# Fitting a minibinder to an Enterococcus DUF1801 protein

The starting design is a 72-residue minibinder that lays its second helix against a DUF1801 domain-containing protein from Enterococcus.

Target sequence: MYLHADNIDEYIELSYDSELLRKVIQIISSCFPKESPRYFDNGRTFSGIAFGKNPIPTADYEEAGLINIASQKSNISIYFYQFVNGENVFDDYVSRFPKSSVGKGCLRIKNVDFLEKHNEALASAIQSLDK

Starting binder: MLSEKQEETSRYLVEELGMSEDMALQLFMFAFFQAGTEDEENMIKLIKETLKDRGYSYSEEELKEIYDRLFN

Predicted starting complex, target first:
Amino acid sequence: MYLHADNIDEYIELSYDSELLRKVIQIISSCFPKESPRYFDNGRTFSGIAFGKNPIPTADYEEAGLINIASQKSNISIYFYQFVNGENVFDDYVSRFPKSSVGKGCLRIKNVDFLEKHNEALASAIQSLDK
Amino acid sequence: MLSEKQEETSRYLVEELGMSEDMALQLFMFAFFQAGTEDEENMIKLIKETLKDRGYSYSEEELKEIYDRLFN
């Protein structure tokens, strides 16, 4: 989703749930210890927080990362931006989460309770990325 | 990189609709990041504006087909 902000701190404050988003950033940051969270905003269709090198840079998504966090209307979404033979790497992990919380390459997190319950599965999915 | 379904969609976009391969890839990434974020009407509107910015203009019927192939 597109959520206009001028920087990462403003994006977090305007997000669906600032506390949840900070916790998700912290978890993903632990898997990318040599970099800071990167805010990106393509001015039109998407804004979010990115980690890692973009494996498929296109003009509107040049600043996306290997893993991306976006605030939606009713959740915090994590996008796993890595593919092997056209299949998303996260597809191997969808069975570890409630069916309603997963999409194609995407995990939807509604609250801190969900994050705490699924922390190990999420950590495993993040560790599976070829950083 | 592409699944069989994505390859069929790419042939439609490139060969039938005359998009560059780069524009088709751009639309695949748009669909990836936009899935579940908007209803169909708003999503088609975003597709139209994205294409217009790159000099592409399609009928409403063609835009609907692009949407259907990217998201279904």

Binder M29, F32 and F33 meet an aromatic patch around target Y61, Y79 and Y81, while binder L25 and Q26 face the target loop spanning I56 to D60. From helix 3, binder D53 and R54 form salt bridges with target R44 and D60, respectively.

All structures and binding effects here are computed, not measured, and may be mistaken. Replacements are made in the working design, the best binder so far.

## Helix 2 and the adjoining loop

Binder M29 rests against target Y61 and Y81. What does M29Q do?

Result: The replacement is predicted to be harmless, but is not kept. Glutamine retains both contacts and hydrogen-bonds to target T58, Y81 and the I56 backbone. Hydrogen bonds lost at binder M1 and Q26 may offset these gains.

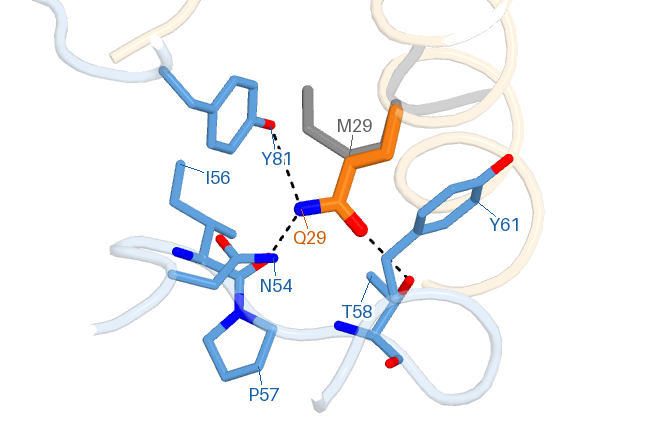
M29Q, with the old side chain gray, the new one orange, and target residues including I56, T58, Y61 and Y81 blue. In every panel, a dashed line is a polar contact in that particular model; a bond that most other predictions lack is treated as absent in the text.

Binder F32 nestles among target Y79, Y81, F83 and G105. How does F32Y fare?

Result: It is expected to reduce affinity, so F32 stays. The binder cannot be placed reliably; perhaps the added hydroxyl is awkward to bury here.

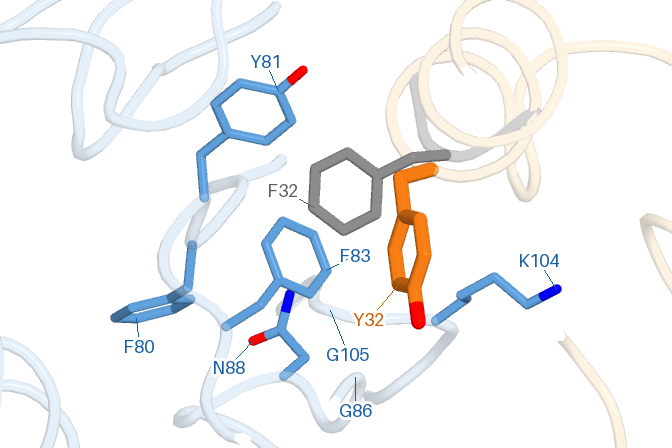
F32Y beside target Y81, F83 and G105.

What if F32D brings a carboxylate to that same aromatic site?

Result: This design is expected to be a far weaker binder and is dropped. Its position on the target is uncertain, but aspartate probably sacrifices ring packing and is costly to pull out of water.

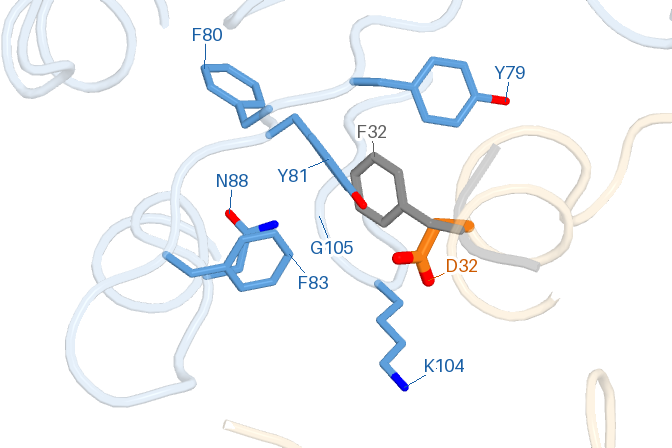
F32D beside target Y79, Y81 and F83.

Binder Q26 hydrogen-bonds to target T58, D60 and the A59 backbone, binder Q34 bonds to the target T45 backbone, and binder T37 grazes the surface. What follows from Q26E+Q34E+T37S?

Result: Predicted affinity hardly moves, and the working design stands. Binder E26 still hydrogen-bonds to the loop, possibly compensating for the like charge of target D60 nearby. Binder E34 loses the backbone bond, and S37 makes no lasting contact.

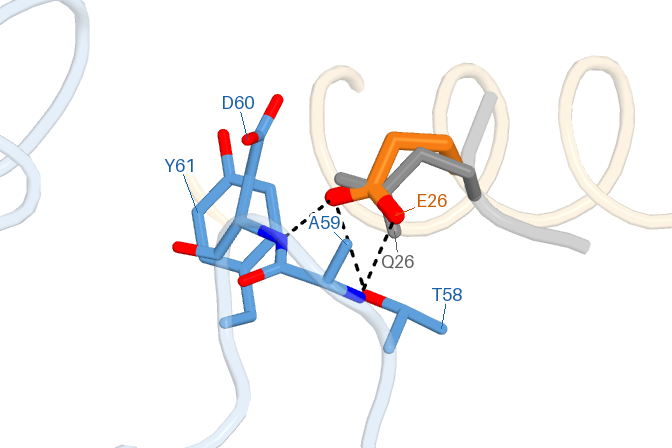
Q26E against target T58, A59 and D60.

How does Q26N, which shortens the amide side chain facing target T58 and D60, compare?

Result: It is predicted to strengthen binding greatly and enters the working design. Asparagine hydrogen-bonds to target T58, D60 and the D60 backbone, and lies against both residues. The shorter chain may lose less freedom on binding, though such similar contacts do not fully explain the gain.

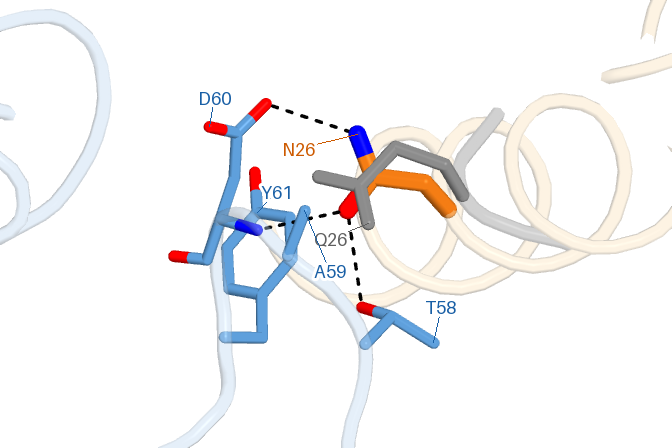
Q26N against target T58, A59 and D60.

Binder M1 touches target N85 and G86, binder F33 sits among target F46, Y61, A64, N68, Y79 and Y81, and binder A35 brushes target Y79. What does M1F+F33M+A35P do?

Result: The design is a poorer predicted binder and is set aside. Binder F1 reaches target I56 and binder P35 meets target Q72, but M33 misses target A64 and Y81, and binder L25 loses its packing. Those losses may outweigh the gains, though this design cannot single out a replacement.

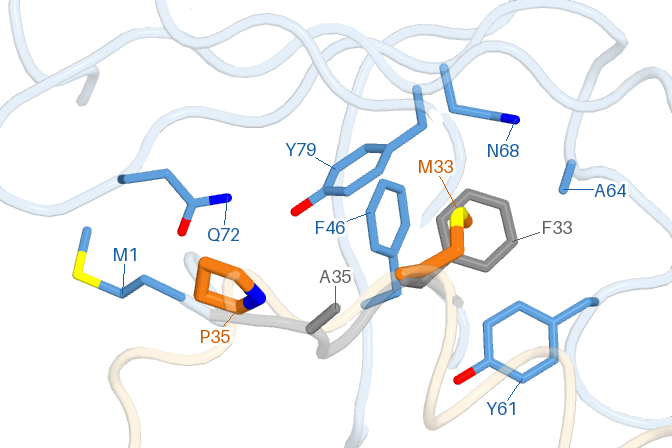
F33M+A35P among target F46, Y61, Q72 and Y79.

Binder Q34 hydrogen-bonds to the backbone of target T45. What happens with Q34M?

Result: Affinity is expected to stay about level, and Q34 remains. Methionine leans on target T45, apparently an even trade of hydrogen bonding for packing.

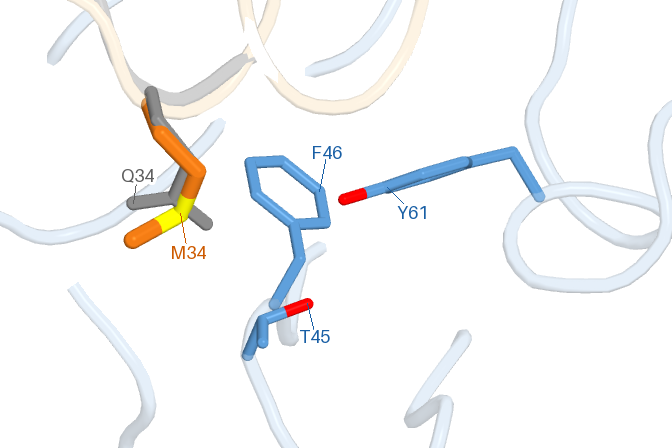
Q34M near target T45, F46 and Y61.

## The N-terminus, aromatic core and flanking loops

Binder L2 has no settled partner, F33 occupies the aromatic patch, and R54 pairs with target D60. How does L2T+F33D+R54K fare?

Result: The combination is predicted to be very harmful and is discarded. No dependable binding geometry emerges. Charge in the aromatic patch is a plausible cause, although the other replacements may contribute.

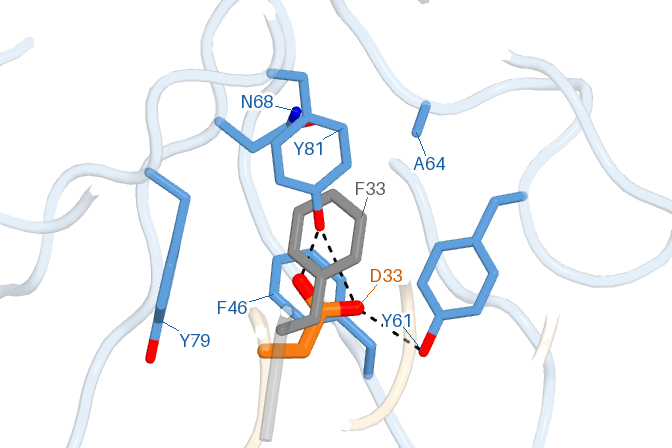
F33D among target F46, Y61, Y79 and Y81.

Binder S3 skims target G86, binder Q34 bonds to target T45, and binder T50 lightly contacts target T45 and D60. What comes of S3N+Q34M+T50I?

Result: The set is expected to enhance affinity and is carried forward. Binder N3 hydrogen-bonds to target E87 and binder Q6 to the target G86 backbone. Binder M34 and L46 press against target T45, while binder I50 remains marginal. Since Q34M alone changes little, the gain probably needs at least one of its companions.

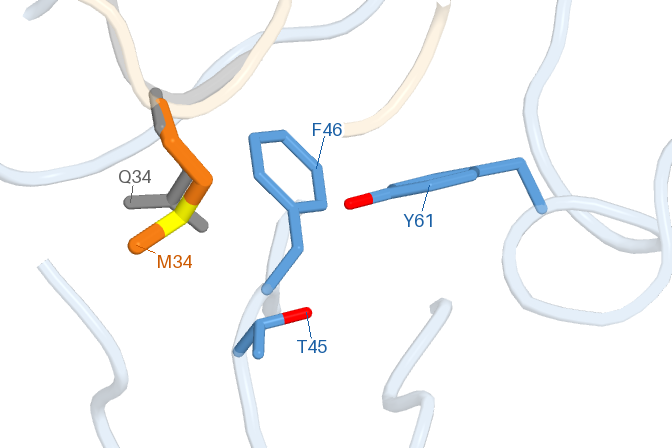
Q34M beside target T45, F46 and Y61.

Binder L25 lies across target I56 and T58. What is the effect of L25E?

Result: It is predicted to weaken binding, so L25 stays. Glutamate touches the same residues, but binder N3 and Q6 lose their hydrogen bonds to the target. A carboxylate is probably a poor partner for the nonpolar target I56.

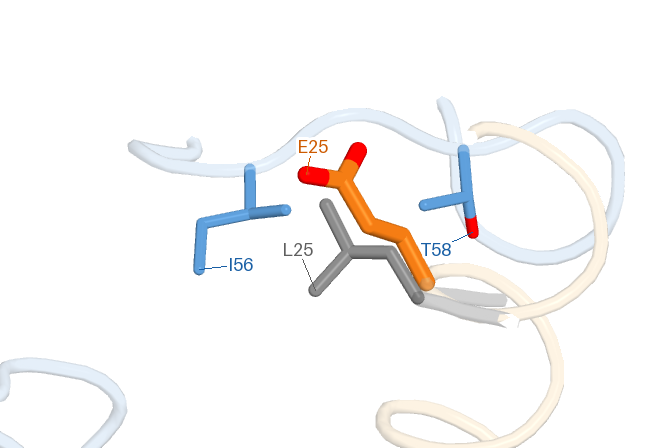
L25E against target I56 and T58.

Binder F33 contacts target F46, Y61, N68, Y79 and Y81. What does F33M do by itself?

Result: It is expected to reduce affinity sharply and is rejected. Methionine keeps the backbone hydrogen bond to target Y79 and most neighbours, but loses target Y81. Hydrophobic character alone seems insufficient: a broad, rigid ring probably fills this site better than a flexible chain.

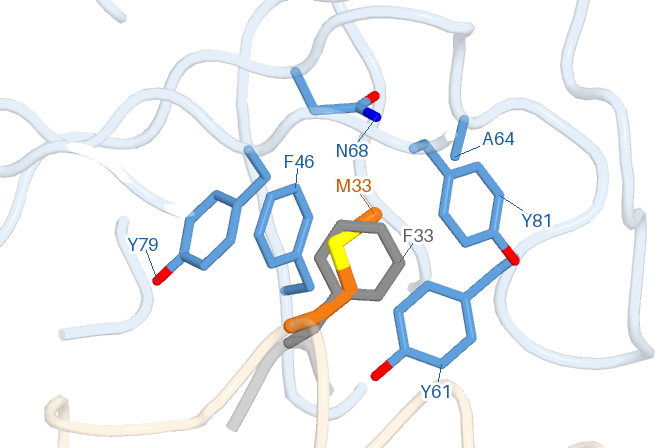
F33M among target F46, Y61, N68, Y79 and Y81.

## The rim and helix 3

Binder M19, F28 and A35 have no persistent target contacts, while L46 rests on target R44 and T45. How does M19I+F28L+A35Y+L46Q compare?

Result: This is a better predicted binder and becomes the working design. Binder Y35 lies against target K104, binder I19 and L28 stay unengaged, and Q46 only grazes target T45. Near the binder's N-terminus, hydrogen bonds give way to packing on target N85 and G86. A ring against lysine's long side chain may help, but its contribution is not isolated.

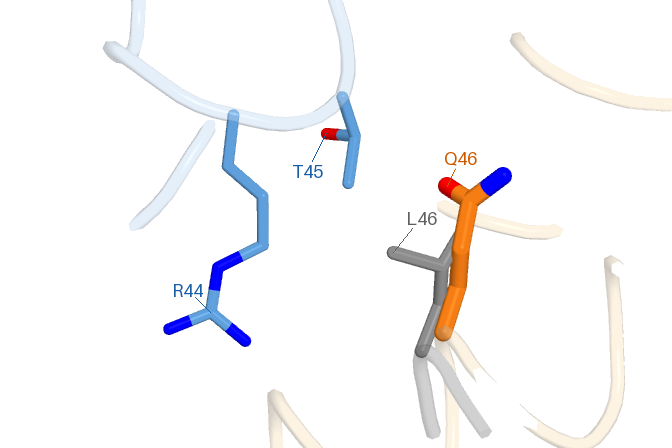
L46Q near target R44 and T45.

Binder L25 covers target I56 and T58, binder E49 shares a backbone hydrogen bond with target R44, and binder R54 now just brushes target A59. What does L25V+E49D+R54H do?

Result: A weaker binder is expected, and the working design is unchanged. Valine no longer reaches target I56, aspartate loses the bond to target R44, and histidine stays peripheral. Shorter reach may be the cost, though the effects cannot be separated.

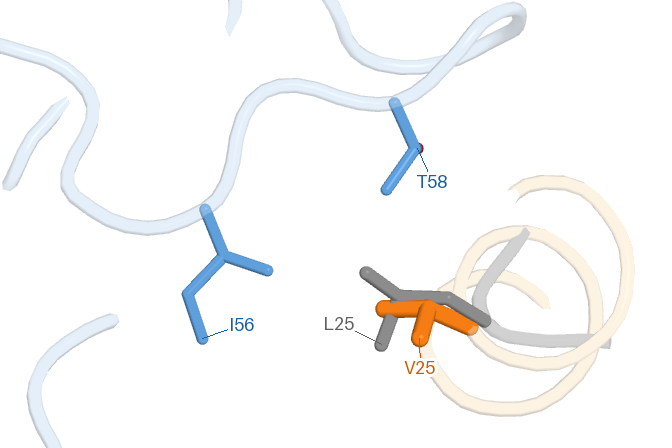
L25V against target I56 and T58.

Binder L25 meets target I56 and T58, binder F33 fills the aromatic patch, and binder T37 skims target Q72 and Y79. What follows from L25T+F33G+T37E?

Result: These replacements are predicted to weaken binding severely and are not kept. The modelled complex is too uncertain to assign contacts. Glycine presumably leaves the aromatic site empty, and the other changes may add to the loss.

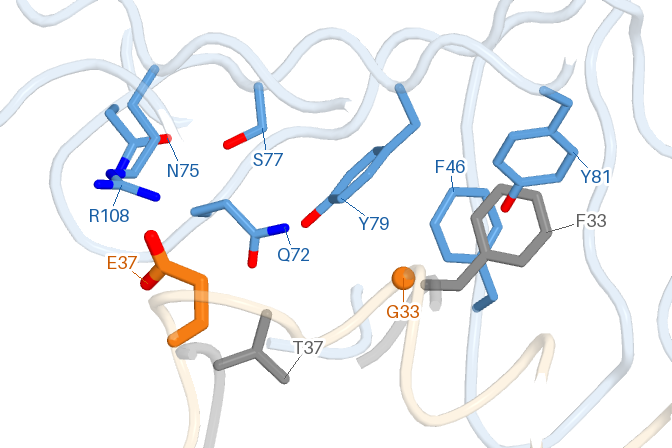
F33G+T37E near target F46, Q72, Y79 and Y81.

Binder M1 touches target N85, binder N26 bonds to target T58 and D60, binder Y35 meets target K104, and binder I50 grazes target R44, T45 and D60. How does M1Y+N26L+Y35W+I50L fare?

Result: It is a much poorer predicted binder and is dropped, with no trustworthy placement on the target. Leucine cannot supply asparagine's side-chain hydrogen bonds, a possible explanation that the accompanying replacements leave unproven.

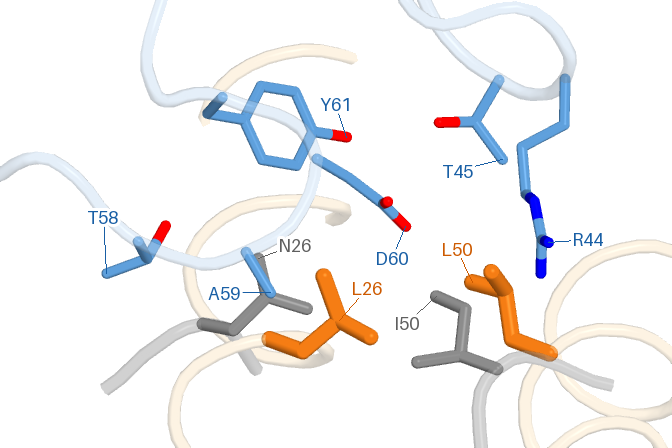
N26L+I50L near target R44, T45, T58 and D60.

Binder E49 has a backbone hydrogen bond with target R44. What happens when E49Q removes its charge?

Result: The change is predicted to be harmless, with no clear benefit, so E49 stays. Glutamine only brushes target R44, suggesting that the bond matters little. Binder M1 shifts from target N85 to I56.

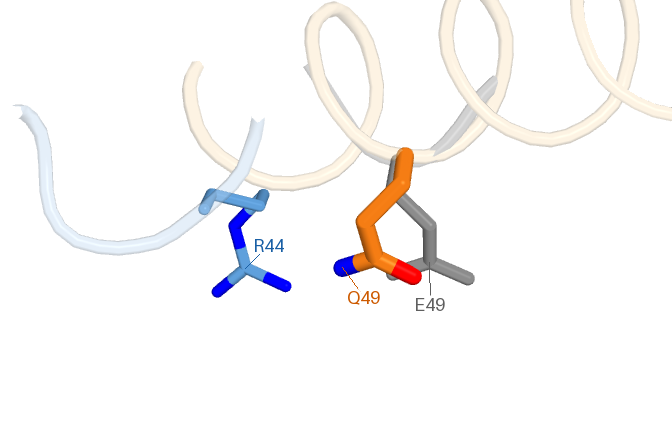
E49Q beside target R44.

Binder R54 makes only glancing contact with target A59. What does R54T do?

Result: It is predicted to be helpful and joins the working design. Threonine has no stable target contact, but binder I50 now settles against target R44. The smaller residue may let helix 3 sit better; its own contacts do not explain the gain.

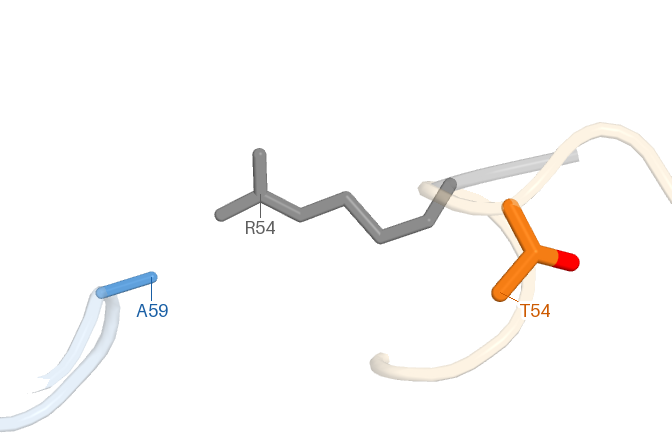
R54T near target A59.

## The whole interface

The best design carries S3N+M19I+Q26N+F28L+Q34M+A35Y+L46Q+T50I+R54T and is expected to be a far stronger binder than the start.

Its sequence: MLNEKQEETSRYLVEELGISEDMALNLLMFAFFMYGTEDEENMIKQIKEILKDTGYSYSEEELKEIYDRLFN

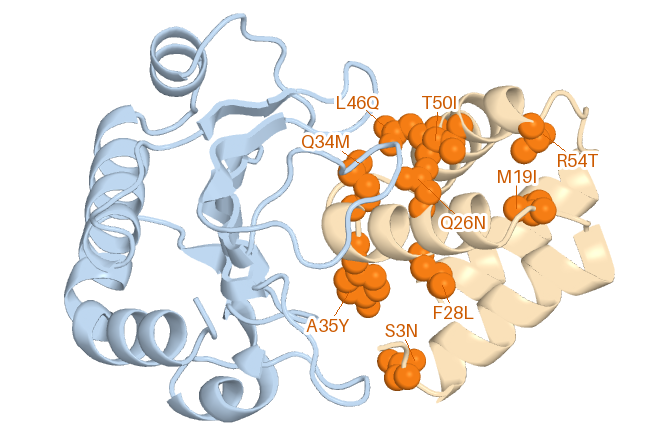
The final complex, with the target pale blue, the binder pale orange, and side chains that differ from the start as orange spheres.

The predictions favor phenylalanine at binder positions 32 and 33, against the aromatic patch around target Y79 and Y81. Beside this core, they favor leucine at binder position 25 to cover target I56, and the short amide of asparagine at 26 to hydrogen-bond with target T58 and D60. Binder positions 29 and 34 accept either methionine or glutamine.

At the rim, threonine is preferred to arginine at binder position 54. The best design also sets binder Y35 against target K104, and binder I50 and D53 against target R44, although their individual worth is untested. The predictions argue against a negative charge at binder position 25 or 32, an added hydroxyl at 32, and giving up the ring at 33, even for hydrophobic methionine.